Substitutions in a minibinder against an LprI-like protein

The surface this binder covers is a mostly helical face of the lysozyme inhibitor LprI-like N-terminal domain-containing protein from Methylococcaceae. Much of it is polar or charged, with aromatic and aliphatic side chains set among the polar ones and clustered in a hydrophobic patch. The binder, a 66-residue miniprotein, meets it with its second and third helices and the loop leading into the second. Everything said here about binding, structures and outcomes alike, comes from computational prediction rather than measurement.

Target sequence: MASANAADSIDNCLEKANTQLEINLCDNDEQSLADKELNQIYQAVLKQHQNNKKFIEKLKNSQRAWLKWRDAEMEAIFPEKDQPGYYGSSFAGCWANQLALLTRERSRQLKIWLEGIEEGDICSGSYPIKQ

Starting binder sequence: MKEFEERVVEAFEPIYEEFLRKGLPLSQLRAKMENFVYEHVSVEEFAEGMEILDKQYDIFAALVLQ

Each candidate is made from the baseline, meaning the best design so far, and is compared with it. The starting binder is the first baseline, and all substitutions are in the binder.

All told, the F46I candidate is predicted to bind the target more weakly. In the baseline, F46 on the third helix rests against target N39, Y42 and Q43. Isoleucine is still hydrophobic, but it is shorter and branched and probably cannot cover the same surface as the flat ring. The candidate has no reliable bound structure in which to check this, and F46 stays.

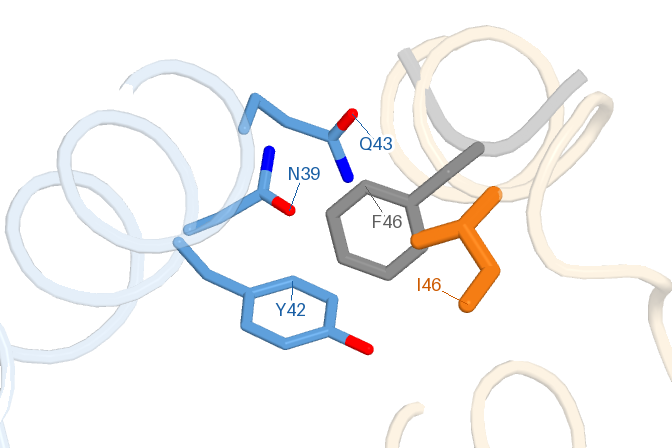
F46I beside target N39, Y42 and Q43, with the old side chain in gray, the new one in orange and target residues in blue. These views use one predicted model apiece and draw its polar contacts as dashes; the text goes by what most predictions agree on, which may be fewer bonds.

Relative to the baseline, K22R+P25R makes the predicted interaction weaker. K22, on the first helix, has no lasting contact with the target, while P25 in the loop lies on target F91 and A92. A charged arginine may be a poor match for that hydrophobic patch, but the modelled placement is uncertain and neither substitution is tested alone. Both are dropped.

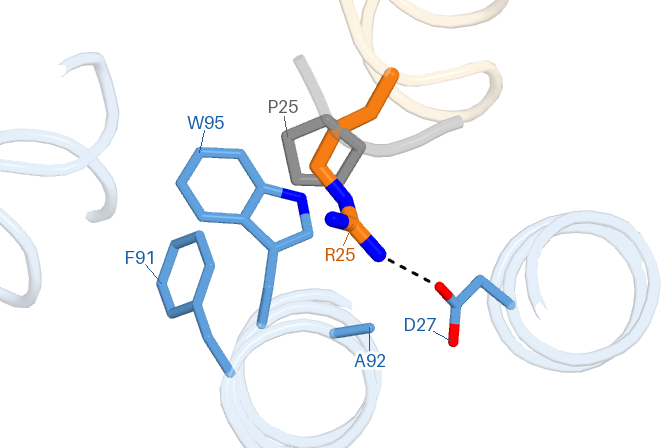
P25R with target D27, F91, A92 and W95.

Once A31V+N35Q is in place, the binder is expected to bind more loosely. Both positions are on the second helix, where A31 grazes target R70 and L99 and N35 hydrogen bonds to target R70 and D71. Valine adds bulk and glutamine pushes the amide one carbon farther out, so either might disturb a close fit. No dependable complex emerges to tell them apart, and the baseline stands.

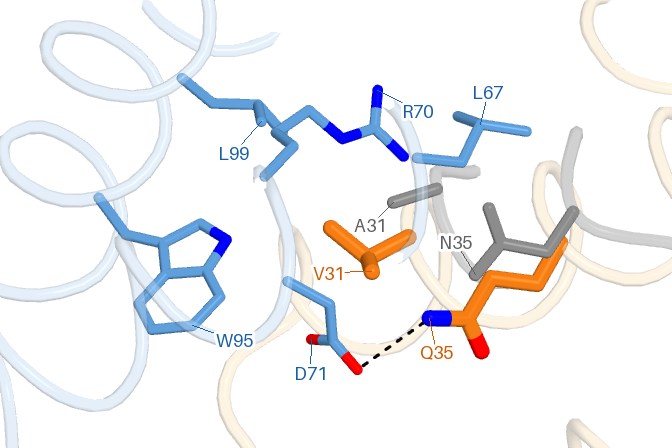
A31V+N35Q with target L67, R70, D71, W95 and L99.

Following Y57R, the complex shows impaired binding in the prediction. Y57, on the third helix, only brushes target S32 in the baseline, and the arginine candidate cannot be placed with confidence. So light a contact does not explain the loss. The tyrosine is retained.

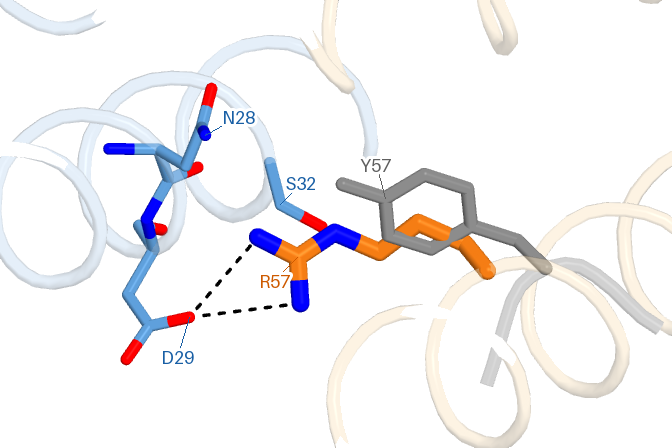
Y57R near target N28, D29 and S32.

In the E34T candidate, the computed interaction with the target is greatly strengthened. E34, on the second helix, forms a salt bridge with target R70 but also sits close to the negative charge of target D35. Threonine is short and neutral, and it both hydrogen bonds to D35 and fits against it. Turning a repulsion into a hydrogen bond appears to be worth much more than the lost salt bridge. E34T is carried forward in the new baseline.

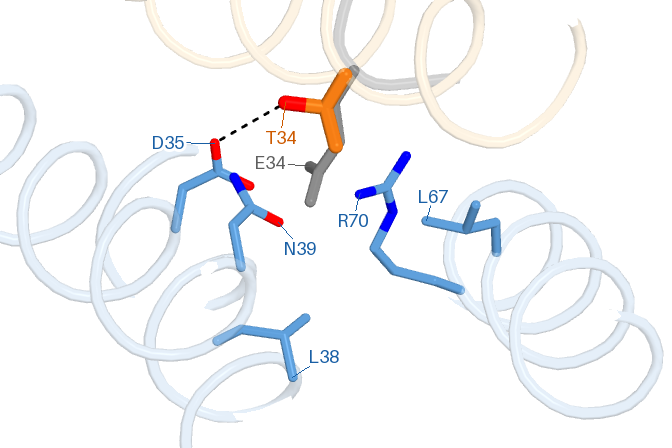
E34T among target D35, L38, N39, L67 and R70.

Put simply, F46T is predicted to make the binder stick much less tightly. Where the phenylalanine lies against target N39, Y42 and Q43, threonine just reaches N39 and Q43 and loses Y42. Binder Y38 also stops packing against target N39, which suggests that the large ring both fills space and supports neighboring contacts. The substitution is set aside.

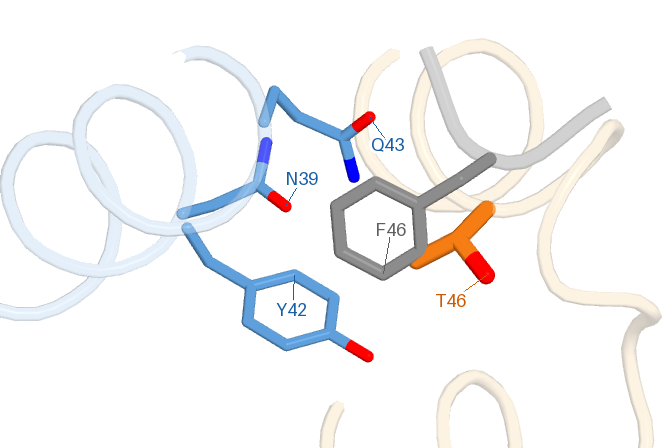
F46T with target N39, Y42 and Q43.

All told, the R30T+N35R candidate binds far more weakly in the prediction. R30, on the second helix, lies along target S32 and D35 and forms a salt bridge with D35, whereas threonine only skims target Q31. At position 35, arginine trades the hydrogen bonds to target R70 and D71 for a salt bridge with D71 and packing against L67 and K68.

The effects spread along the interface. Binder A31 gains a backbone hydrogen bond to target R70, but binder E39 loses its packing and salt bridge with target R64, and binder Y57 loses the hydrogen bond to target N28 that it has in this baseline. The cost cannot be divided between the substitutions, and neither is kept.

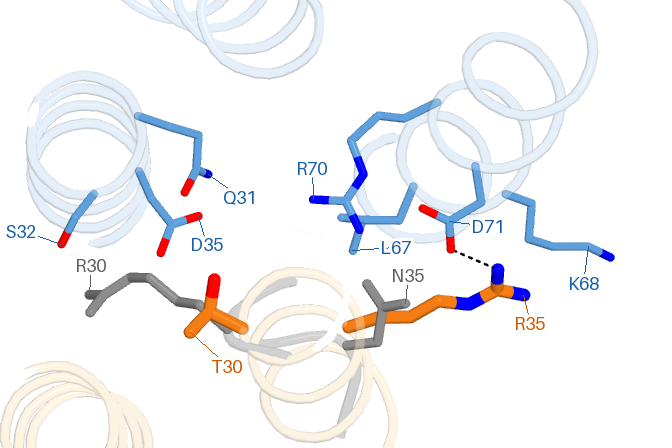
R30T+N35R with target Q31, S32, D35, L67, K68, R70 and D71.

Relative to the baseline, T34R+F46N makes the modelled interaction much weaker. It removes both the threonine that hydrogen bonds to target D35 and the ring that covers target N39, Y42 and Q43. Either loss could matter, and there is no trustworthy bound arrangement to show what the replacements do. The baseline is unchanged.

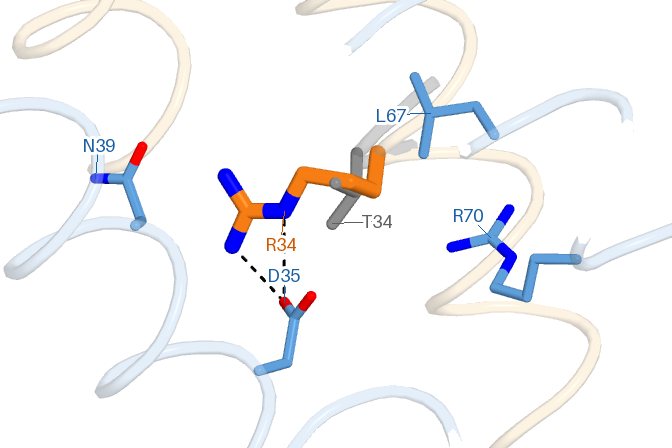
T34R with target D35, N39, L67 and R70.

With T34I in place, the binder is expected to hold the target more loosely. Isoleucine branches at the same carbon as threonine and still sits against target D35, but it has no hydroxyl and the hydrogen bond disappears. This suggests that threonine contributes through its polar group as well as by lacking a negative charge. T34 stays.

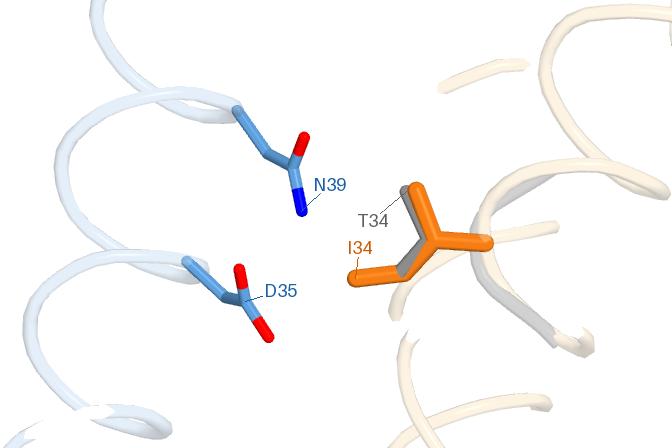
T34I beside target D35 and N39.

Following T34R alone, the complex shows severely impaired predicted binding. Arginine might seem a natural partner for target D35, yet no convincing complex is obtained. It is much longer than threonine, and target R70 is nearby, so crowding or repulsion between positive charges is a plausible cause. T34R is thus costly even without F46N, and it is discarded.

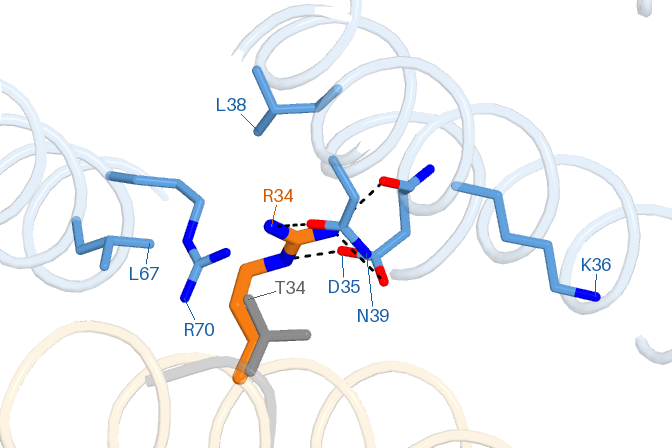
T34R among target D35, K36, L38, N39, L67 and R70.

In the E39W candidate, the predicted interaction is preserved at about the same strength. E39, on the second helix, meets target R64 through packing, a salt bridge and a backbone hydrogen bond. Tryptophan gives up the salt bridge, keeps the rest and also leans on target K68. The broader contact may offset the lost charge pairing. With no clear gain, the baseline keeps E39.

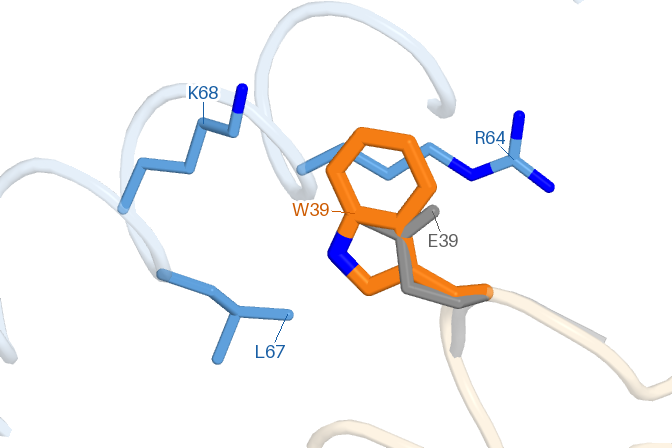
E39W with target R64, L67 and K68.

Put simply, R30E+Y57H is expected to make the binder stick far less tightly. Glutamate puts a negative charge where R30 pairs with target D35, and histidine replaces the longer tyrosine that hydrogen bonds to target N28. Repulsion from D35 is a reasonable suspicion, but the substitutions come together and their contacts cannot be modelled reliably. Neither goes forward.

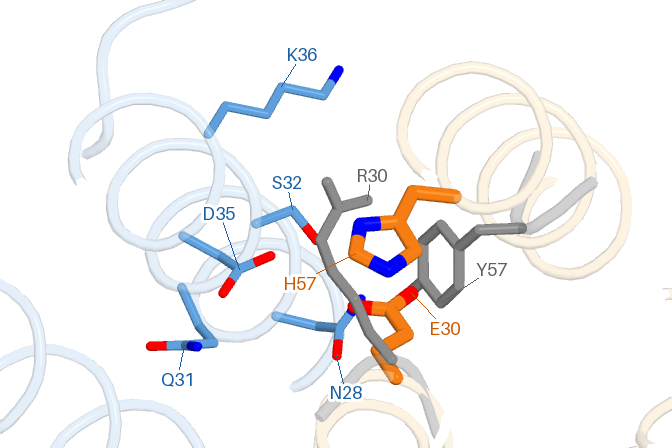
R30E+Y57H with target N28, Q31, S32, D35 and K36.

All told, the Y38S candidate is computed to bind much more weakly. Y38, on the second helix, nestles among target N39, Y42, Q63 and L67, hydrogen bonds to N39 and makes a backbone hydrogen bond to R64. Serine retains a hydroxyl but has neither the reach nor the surface of the ring, so it probably leaves this site unfilled. The candidate finds no well-defined position on the target, and Y38 remains.

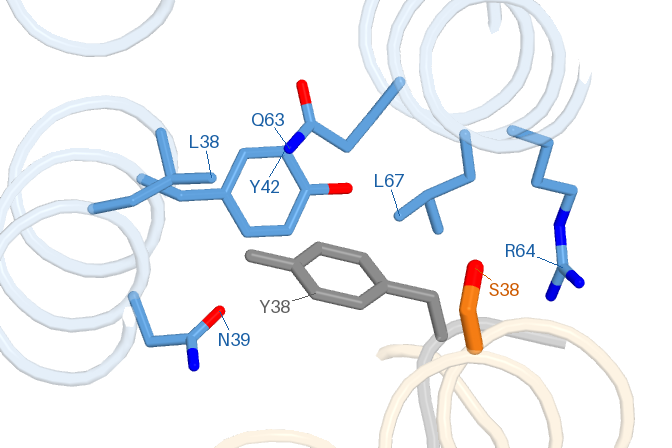
Y38S among target L38, N39, Y42, Q63, R64 and L67.

Relative to the baseline, A61K makes the predicted interaction stronger. A61, on the third helix, makes no consistent contact with the target. The long, positively charged lysine reaches target D29 and forms a salt bridge, which likely helps by extending the interface from a previously idle position. The baseline becomes E34T+A61K.

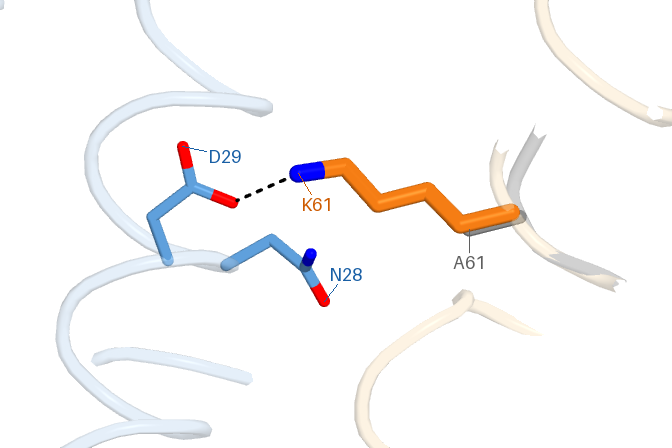
A61K beside target N28 and D29.

Once R30S+A47T is introduced, the binder is predicted to bind far more loosely. Serine loses the arginine's contacts with target S32 and D35, including the salt bridge, and makes only glancing contact with Q31. On the third helix, threonine at 47 presses more fully against target Q43 than alanine does. The lost arginine contacts are the more apparent explanation, though no candidate isolates them. Both substitutions are dropped.

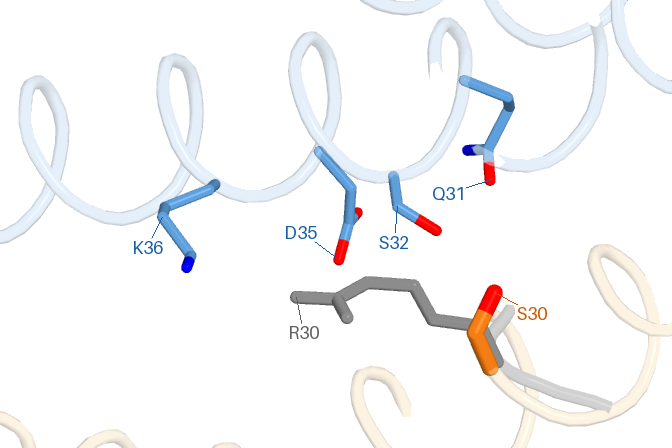
R30S with target Q31, S32, D35 and K36.

Following R30N+V43I, the modelled complex shows greatly impaired binding. Asparagine hydrogen bonds to target Q31 in place of the arginine's contacts with S32 and D35. Isoleucine at 43, on the third helix, keeps the valine's contact with target L46 and adds K60. Binder S27 gains a hydrogen bond to target N28, and binder Y57 exchanges its existing bond to N28 for bonds to the backbone of target N28 and D29. These additions seem unable to replace the salt bridge to D35, although V43I may carry a cost of its own. The baseline stands.

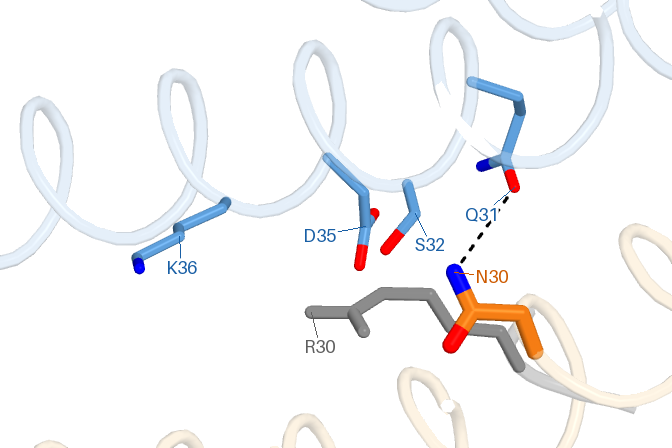
R30N with target Q31, S32, D35 and K36.

In the P25L+M50V candidate, the predicted interaction is strengthened. Leucine in the loop covers target F91, A92 and W95, as proline does in this baseline, and valine on the third helix keeps the methionine's contact with target N39. Nearby, binder F46 now reaches target L46 and binder A47 settles against target Q43. Leucine may suit the hydrophobic patch better, or the smaller valine may let the helix sit closer, so neither can be credited alone. Both join the baseline.

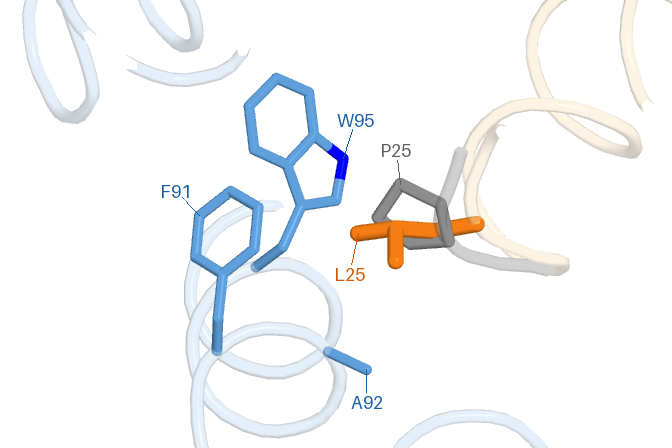
P25L with target F91, A92 and W95.

Put simply, L26Y+Y38Q makes the binder stick much less tightly in the prediction. L26, at the start of the second helix, has only faint contact with target L25 and N28, whereas Y38 is closely engaged with target N39, Y42, Q63 and L67. The result agrees with Y38S in suggesting a need for the ring, but the bound structure is uncertain and the added bulk at 26 could also contribute. Neither substitution is kept.

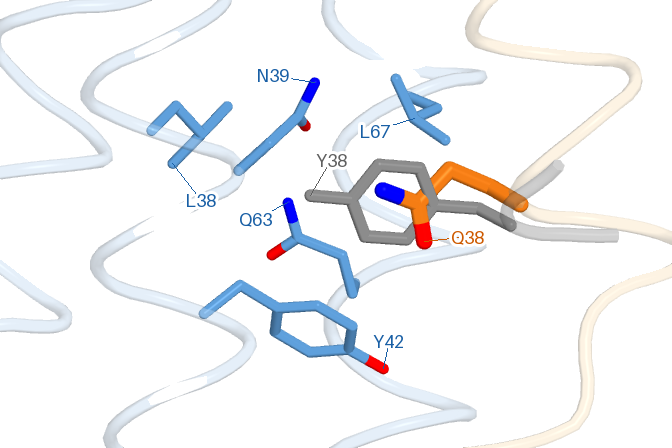
Y38Q among target L38, N39, Y42, Q63 and L67.

All told, the K61R candidate is predicted to bind about as well as the baseline. Arginine forms a salt bridge with target D29 just as lysine does, which suggests that a positive charge with enough reach matters more here than the shape of the charged group. The baseline keeps K61.

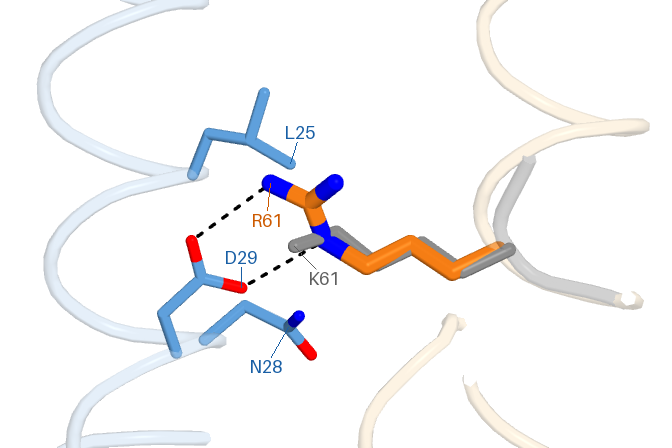
K61R near target L25, N28 and D29.

The best design overall is P25L+E34T+M50V+A61K. It is predicted to bind far better than the starting binder, and its interface is modelled with confidence.

Final binder sequence: MKEFEERVVEAFEPIYEEFLRKGLLLSQLRAKMTNFVYEHVSVEEFAEGVEILDKQYDIFKALVLQ

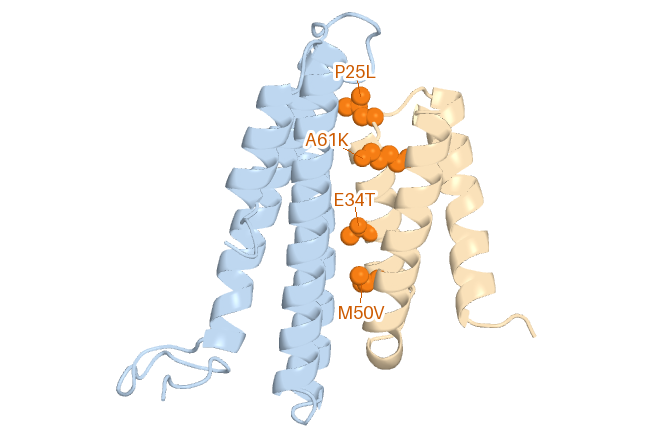
The whole final complex, with the target in pale blue, the binder in pale orange and the side chains that differ from the start as orange spheres.

For this target, the predictions favor an interface anchored by the binder's aromatic Y38 and F46, both lying against target N39 and Y42. Around target D35 they favor a short, neutral hydrogen-bonding residue at binder position 34, with threonine the best of those tried. They also favor keeping R30 for its salt bridge to D35 and N35 for its hydrogen bonds to target R70 and D71, although that evidence comes only from paired substitutions.

Beyond these positions, the predictions favor lysine or arginine at 61 to reach target D29, and tyrosine over arginine at 57, where the final design hydrogen bonds to target N28 and S32. Leucine at 25, on the target's F91, A92 and W95 patch, is favored together with valine at 50, while position 39 accepts either glutamate or tryptophan. The choices the predictions weigh against are smaller, nonaromatic residues at 38 or 46, a long charged side chain of either sign at 34, and combinations that give up the arginine at 30.